The binder covers a patch of strands, flanking helices and loops on a DUF4325 domain-containing protein from Fusobacterium, where exposed hydrophobic side chains lie among charged and polar ones.

Target sequence: MLKIILIYLSLLQKEQLKKFFDEYTSDDFVFNKTKITVHLAKDYLGHDFVSRSLAKRILMNVEKFKIIVLDFENIDNIGQGFADEVFRVFKNKNPDITIVPVNMNEEIEFMINRAMKN

The binder is a nanobody, and its starting sequence is: EVQLVESGGGVVQPGGSLRLSCAASGFTKKIIIMYWYRQAAGIERELIARITNIGNPKYVDSVKGRFTISRDNSENTMYLQMNSLRAEDTGLYYCAALRIDYRTDEGVLYWGQGTLVTVSS

Modelled complex:
């Protein structure tokens, strides 16, 4: 492995080499190639996020990704069924998939934490 | 933008314990995943554990049951409790943090300087 790397050093410009190794060895590269971001307010305009059925529909569209970023910007609250389906049921069925919520208000964060305790 | 400082490394006998800390500063509220990596001499750096911003941990098999990753929400600090240490756990331990840029949806990985753990008699 080190010998192969040294051979590539002799063949590549300095900047190309750094970009090549940083790109193929970093976890942000793997993250950016295997993730999807769902902007819930924008992508599901007009929906309330209460039911398991909506949660299942959202997750079915993105289950092929290893990392699912759920953006709660402009979402005021979520239902117990929605939170349970996303953060407990789906997570337990798909242990290799990472679900990461962002832009949560305090109410949503409380509901997520409650769902994960069970 | 994000700075990570590891601490808690040292010399310990086999079977002993150490607790590593990683303090994050800067734009920390956009950090969504934090990681512990280790690198032994002559070996590629390996991921050993990670924890999400909602506290979901994951471990590689070689450390499951011996290592516990945790996160203090109020202090932007991640911990690695290492128990039942073995000689093969010797190495330089790195903290890393993944921050997301919500405009571009890209993740950017930030690294600490590393803290040395030596397990020897």

All binding outcomes here, like the structures behind them, are computed rather than measured. Residues are numbered sequentially along each chain, without an antibody numbering scheme. At the start, the binder's CDR1 loop lies against the target's Phe31 and Val100, CDR2 reaches the region around Lys91, Thr98 and Pro101, and CDR3 runs past Asp28, Asn32 and Lys35. Each mutant is made from the best design so far and compared with it.

Is leucine in place of the binder's Gly107 deleterious to binding? Yes, it is predicted to be severely so. This CDR3 glycine hydrogen-bonds through its backbone to the target's Asn32. The mutant cannot be placed reliably on the target, so its contacts offer no explanation, and the starting design stays.

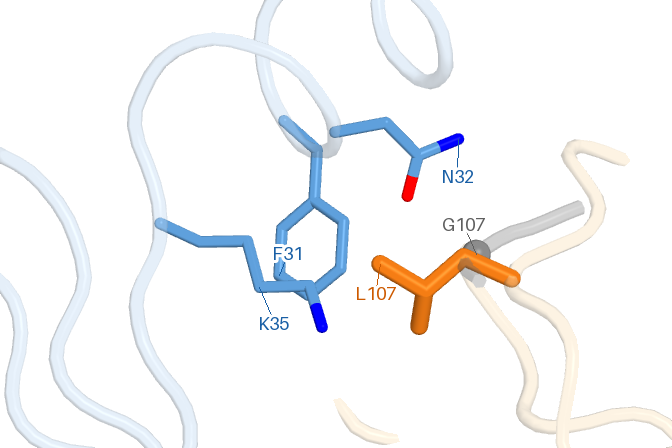
Leucine (orange) in place of Gly107 (gray), with the mutant laid onto the earlier pose beside the target's Phe31, Asn32 and Lys35 (blue). Throughout, dashed lines are the polar contacts of just the one model drawn; the discussion ignores those that don't recur across predictions.

Suppose we need a binder at least as good as the starting design. Does asparagine in place of Asp105 clear that bar? No, its predicted binding falls far short. In CDR3, Asp105 hydrogen-bonds to the target's His39 and, through its backbone, to Lys35. Asparagine is similar in shape but uncharged, which may matter so near a lysine, although the mutant's position is too uncertain to confirm this.

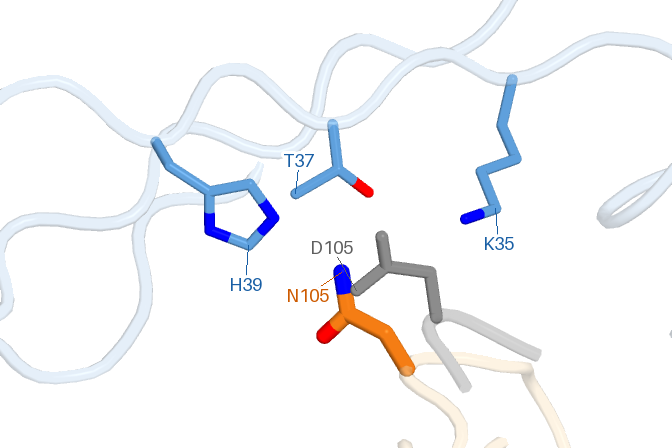
Asparagine in place of Asp105, laid onto the earlier pose beside the target's Lys35, Thr37 and His39.

Is leucine in place of Thr52 harmful or helpful? Very harmful, according to the prediction. This CDR2 threonine only grazes the target's Thr98, and no dependable arrangement emerges with leucine. Threonine's compact branched shape or its hydroxyl may support the loop.

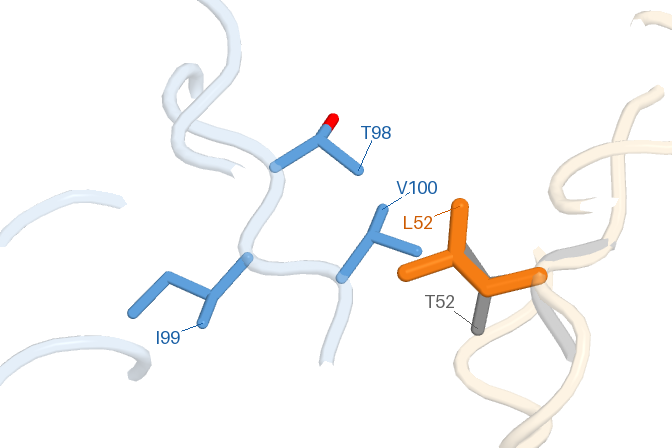
Leucine in place of Thr52, laid onto the earlier pose near the target's Thr98, Ile99 and Val100.

With aspartate in place of Asn56, how well does the binder bind? Better than before, the model predicts. In CDR2, asparagine rests against the target's Lys91. Aspartate keeps that contact and adds a salt bridge to the lysine, a plausible source of the gain.

The binder also shifts. Its Thr52 now meets the target's Val100, its Lys58 hydrogen-bonds to the backbone of Pro95, and its Ile100 reaches Lys35. In exchange, the binder's Ile32, Tyr37 and Leu98 let go of Phe31, Asp27 and Asp28, respectively. This mutant becomes the best design so far.

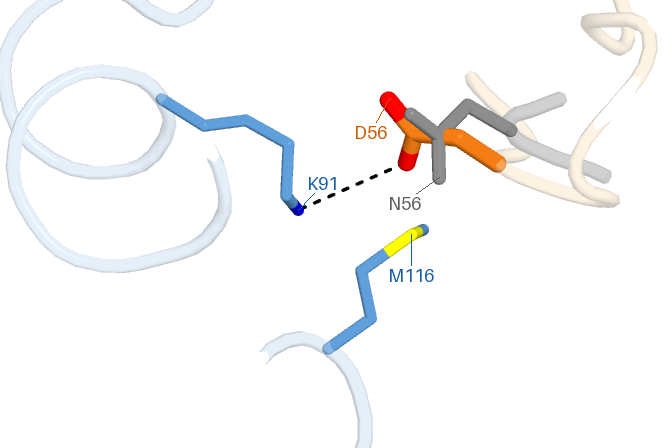
Aspartate in place of Asn56, with the target's Lys91 and Met116.

How would asparagine in place of Ile32 change the interaction? It would be expected to weaken it. Either residue at this CDR1 position touches the target's Val100, but the mutant loses the contact between that valine and the binder's Thr52. A polar amide is probably a poorer partner for valine than isoleucine is.

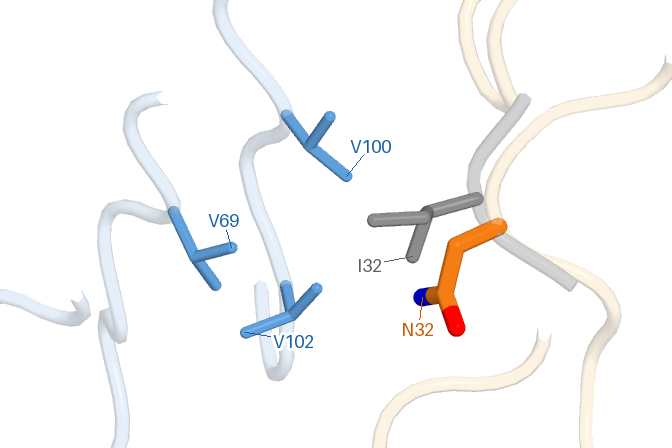
Asparagine in place of Ile32, with the target's Val69, Val100 and Val102.

Is lysine in place of Arg50 deleterious? No, it is predicted to be neutral. This CDR2 arginine lies against the target's Thr98 and hydrogen-bonds to it, whereas lysine finds no lasting partner. The binder shifts, losing its salt bridge to the target's Asp96 and its packing against Lys35, while gaining contacts with Phe31 and Asp27. These changes may cancel out. Arg50 stays.

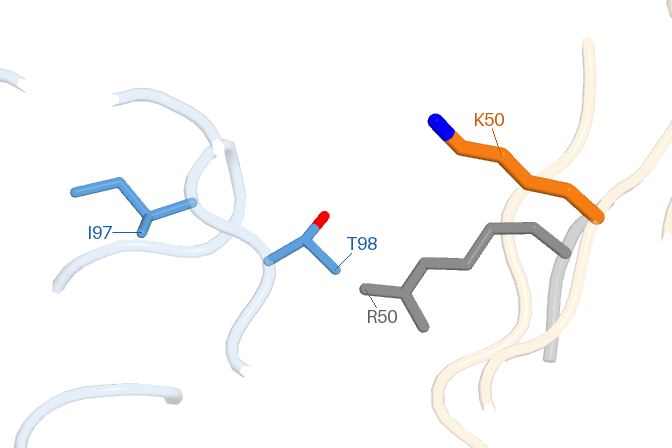
Lysine in place of Arg50, with the target's Ile97 and Thr98.

The design carrying Asp56 now sets the bar. Does leucine in place of Gly107 clear it? Yes, and in predicted binding it far surpasses it. Leucine keeps the backbone hydrogen bond to the target's Asn32 and settles against Phe31, Asn32 and Lys35, presumably covering surface that glycine leaves bare. The binder's Tyr35 also meets Phe31, and its Asp105 forms a salt bridge with Lys35, although its Ile100 leaves that lysine.

The same mutation fares very badly in the starting design, so its effect depends on Asp56, perhaps through the shifted pose. The best design so far now carries both Asp56 and Leu107.

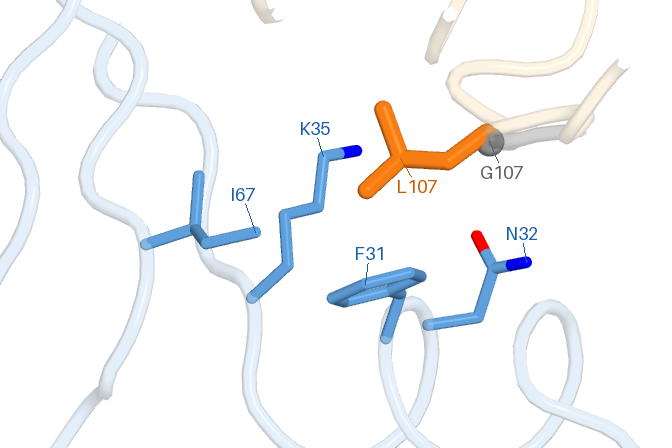
Leucine in place of Gly107, with the target's Phe31, Asn32, Lys35 and Ile67.

Is proline in place of Lys58 harmful or helpful? Severely harmful, the model suggests. This CDR2 lysine forms a salt bridge with the target's Asp96 and a hydrogen bond to the backbone of Pro95. Proline can supply neither and may distort the binder's backbone, though the mutant yields no trustworthy complex to inspect.

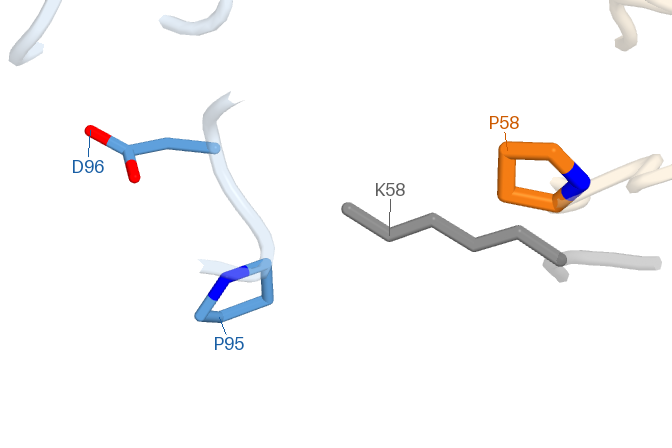
Proline in place of Lys58, with the target's Pro95 and Asp96.

With serine in place of Leu98, how well does the binder bind? Less well than before, by the prediction. This CDR3 leucine sits against the target's Phe31, while the small, polar serine keeps no regular contact. The binder's Glu106 gains a contact with Asn32, but its Asp105 loses the salt bridge to Lys35 and a hydrogen bond to Thr37, and its Ile33 leaves Thr98. Leucine seems both to cover the aromatic ring and to steady its own loop.

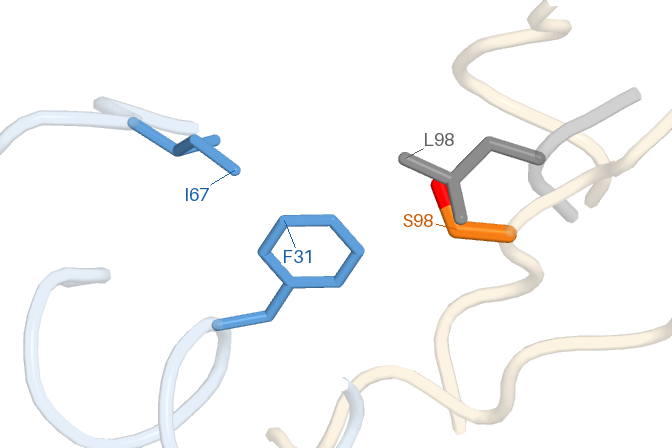
Serine in place of Leu98, with the target's Phe31 and Ile67.

How would glycine in place of Arg50 change the interaction? It is predicted to weaken it greatly. The hydrogen bond to the target's Thr98 disappears, and the binder's Ile33, Ile54 and Asp56 lose touch with Thr98, Ile112 and Met116, respectively. Since lysine is tolerated without that hydrogen bond, what matters may be a long, positively charged side chain supporting its surroundings.

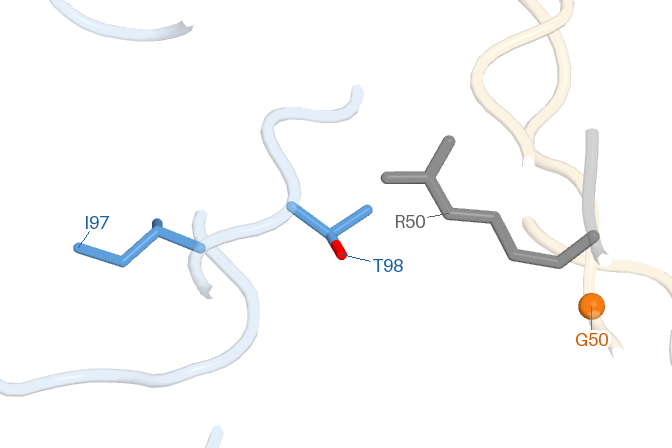
Glycine in place of Arg50, with the target's Ile97 and Thr98.

Is alanine in place of Thr52 deleterious? Yes, strongly so in the model. Threonine by now rests on the target's Val100, and the alanine mutant has no convincing placement. With both a larger and a smaller nonpolar residue faring badly, this position appears to need threonine's particular shape, its hydroxyl, or both.

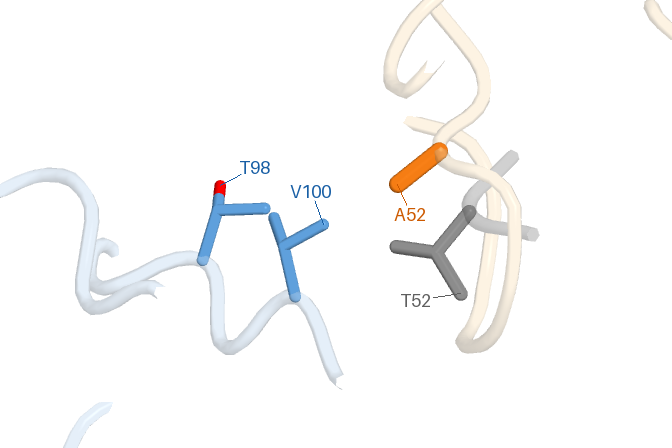
Alanine in place of Thr52, with the target's Thr98 and Val100.

Does lysine in place of Leu109 give a binder at least as good as the best design so far? No, it is predicted to fall short. In CDR3, Leu109 lies against the target's Asp27 and Phe31 and makes a backbone hydrogen bond to Asp28. Lysine merely rests against Asp28, without a salt bridge, so the nearby acids apparently do not repay what is lost.

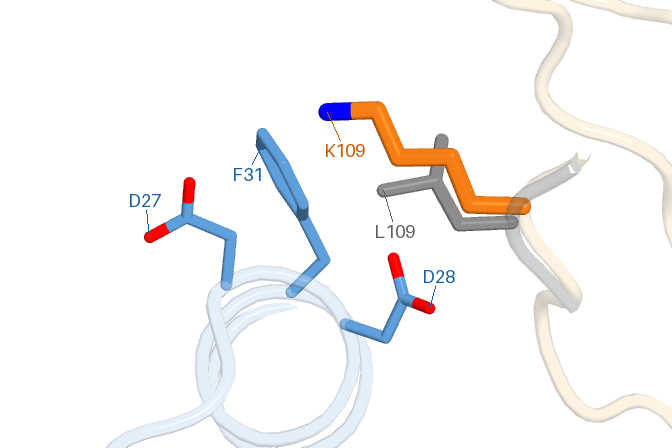
Lysine in place of Leu109, with the target's Asp27, Asp28 and Phe31.

Is leucine in place of Tyr102 harmful or helpful? Helpful, according to the prediction. In the best design so far, this CDR3 tyrosine leans on the target's Asn103. Leucine meets the target's Val102 instead, and the binder's Lys30 joins it there, while its Ile33 leaves Val100. Pairing leucine with valine plausibly gives a better hydrophobic fit. Leu102 is carried forward with Asp56 and Leu107.

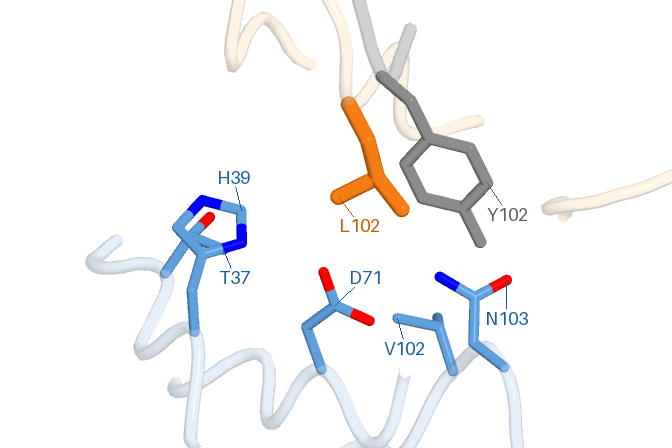
Leucine in place of Tyr102, with the target's Thr37, His39, Asp71, Val102 and Asn103.

With leucine in place of Asn53, how well does the binder bind? Far less well than before, the model predicts. This CDR2 asparagine hydrogen-bonds to the backbone of the target's Pro101. Leucine's side chain cannot do so and touches Val100 instead. Among other changes, the binder's Ile54 leaves Ile112, and its Lys58 loses the bond to Pro95 and approaches the like-charged Lys91. The asparagine probably helps keep CDR2 aligned.

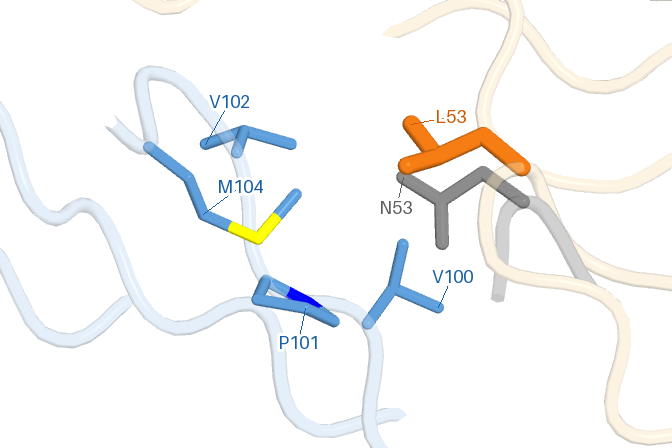
Leucine in place of Asn53, with the target's Val100, Pro101, Val102 and Met104.

How would phenylalanine in place of Tyr35 change the interaction? It is expected to make little difference. Either ring at this CDR1 position lies against the target's Phe31, suggesting that the hydroxyl contributes little. Tyr35 is retained.

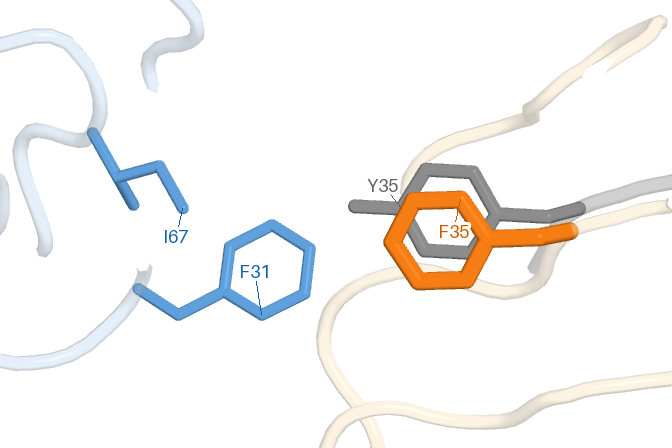
Phenylalanine in place of Tyr35, with the target's Phe31 and Ile67.

Is tryptophan in place of Ile54 deleterious? Yes, the predicted loss is large. This CDR2 isoleucine nestles among the target's Phe87, Pro101, Ile112 and Met116, whereas tryptophan reaches only Pro101 and Met116. Contacts change elsewhere too: the binder's Thr52 leaves Val100, and its Asp105 trades the Lys35 salt bridge for contacts with Thr37 and His39. The broad, rigid ring is probably too bulky for this hydrophobic site.

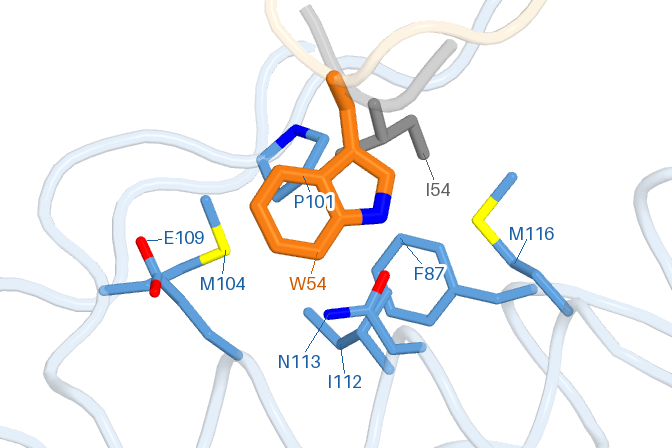
Tryptophan in place of Ile54, with target residues including Phe87, Pro101, Ile112 and Met116.

Does tryptophan in place of Leu109 meet the standard of the best design so far? No, its computed binding falls far below it. Tryptophan still touches the target's Phe31 but loses the contact with Asp27 and the backbone hydrogen bond to Asp28, and the binder's Lys30 leaves Val102. Lysine at position 109 also loses that backbone bond, so leucine's size and shape may be what lets the loop sit close.

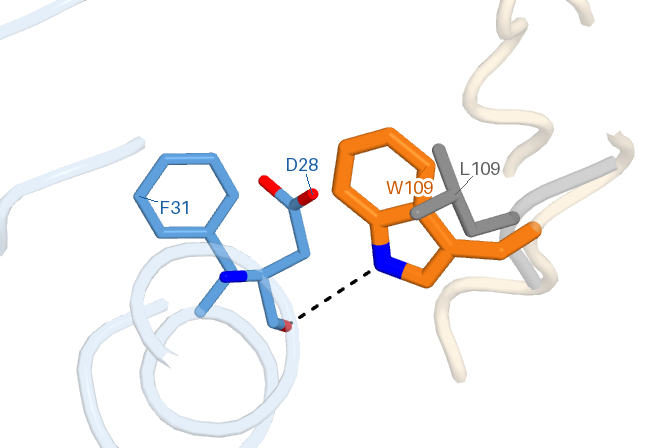
Tryptophan in place of Leu109, with the old binder laid onto the new pose beside the target's Asp28 and Phe31.

Is asparagine in place of Lys30 harmful or helpful? Neither, as far as the model can tell. This CDR1 lysine touches the target's Val102 and hydrogen-bonds to Asn103, while asparagine only brushes Val102. Those contacts apparently count for little, and Lys30 stays.

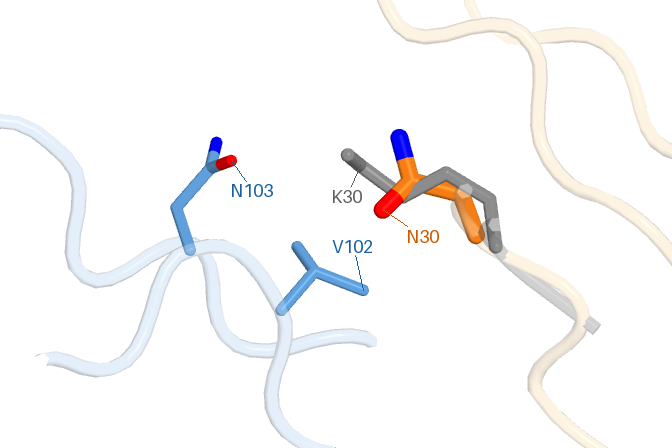
Asparagine in place of Lys30, with the target's Val102 and Asn103.

The best design overall has aspartate in place of Asn56, leucine in place of Tyr102 and leucine in place of Gly107. Its interface is modelled with confidence, and it is predicted to bind far better than the starting design.

Its sequence is: EVQLVESGGGVVQPGGSLRLSCAASGFTKKIIIMYWYRQAAGIERELIARITNIGDPKYVDSVKGRFTISRDNSENTMYLQMNSLRAEDTGLYYCAALRIDLRTDELVLYWGQGTLVTVSS

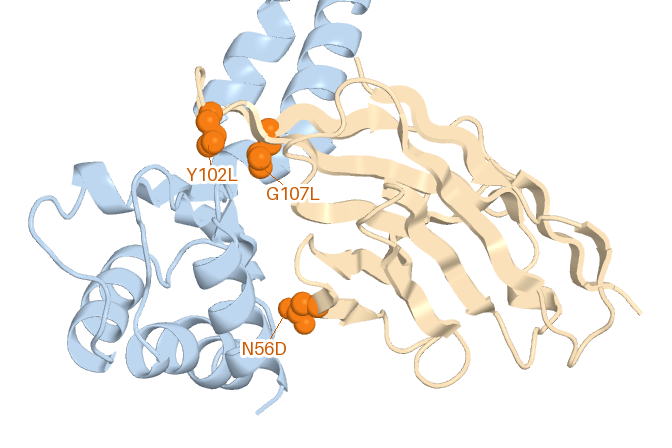
The whole final complex, with the target pale blue, the binder pale orange and the side chains that differ from the start as orange spheres.

Against this target, the predictions favor medium-sized hydrophobic side chains on the nonpolar surfaces. The binder's Leu98, Leu107 and Leu109 gather around the target's Phe31, along with tyrosine or phenylalanine at position 35, although Leu107 is favored only in the presence of Asp56. The binder's Ile32 and Leu102 cover the target's Val100 and Val102, and its Ile54 fits among Phe87, Pro101, Ile112 and Met116.

Around these, the predictions favor complementary charges and well-placed polar groups. The binder's Asp56, Lys58 and Asp105 pair with the target's Lys91, Asp96 and Lys35, respectively. In CDR2, asparagine at 53 reaches the target's backbone, threonine suits 52, and either arginine or lysine serves at 50. The changes to avoid in the binder are tryptophan at 54 or 109, polar or charged replacements at 32, 98 or 109, nonpolar replacements at 52 or 53, glycine at 50, proline at 58, and loss of the negative charge at 105.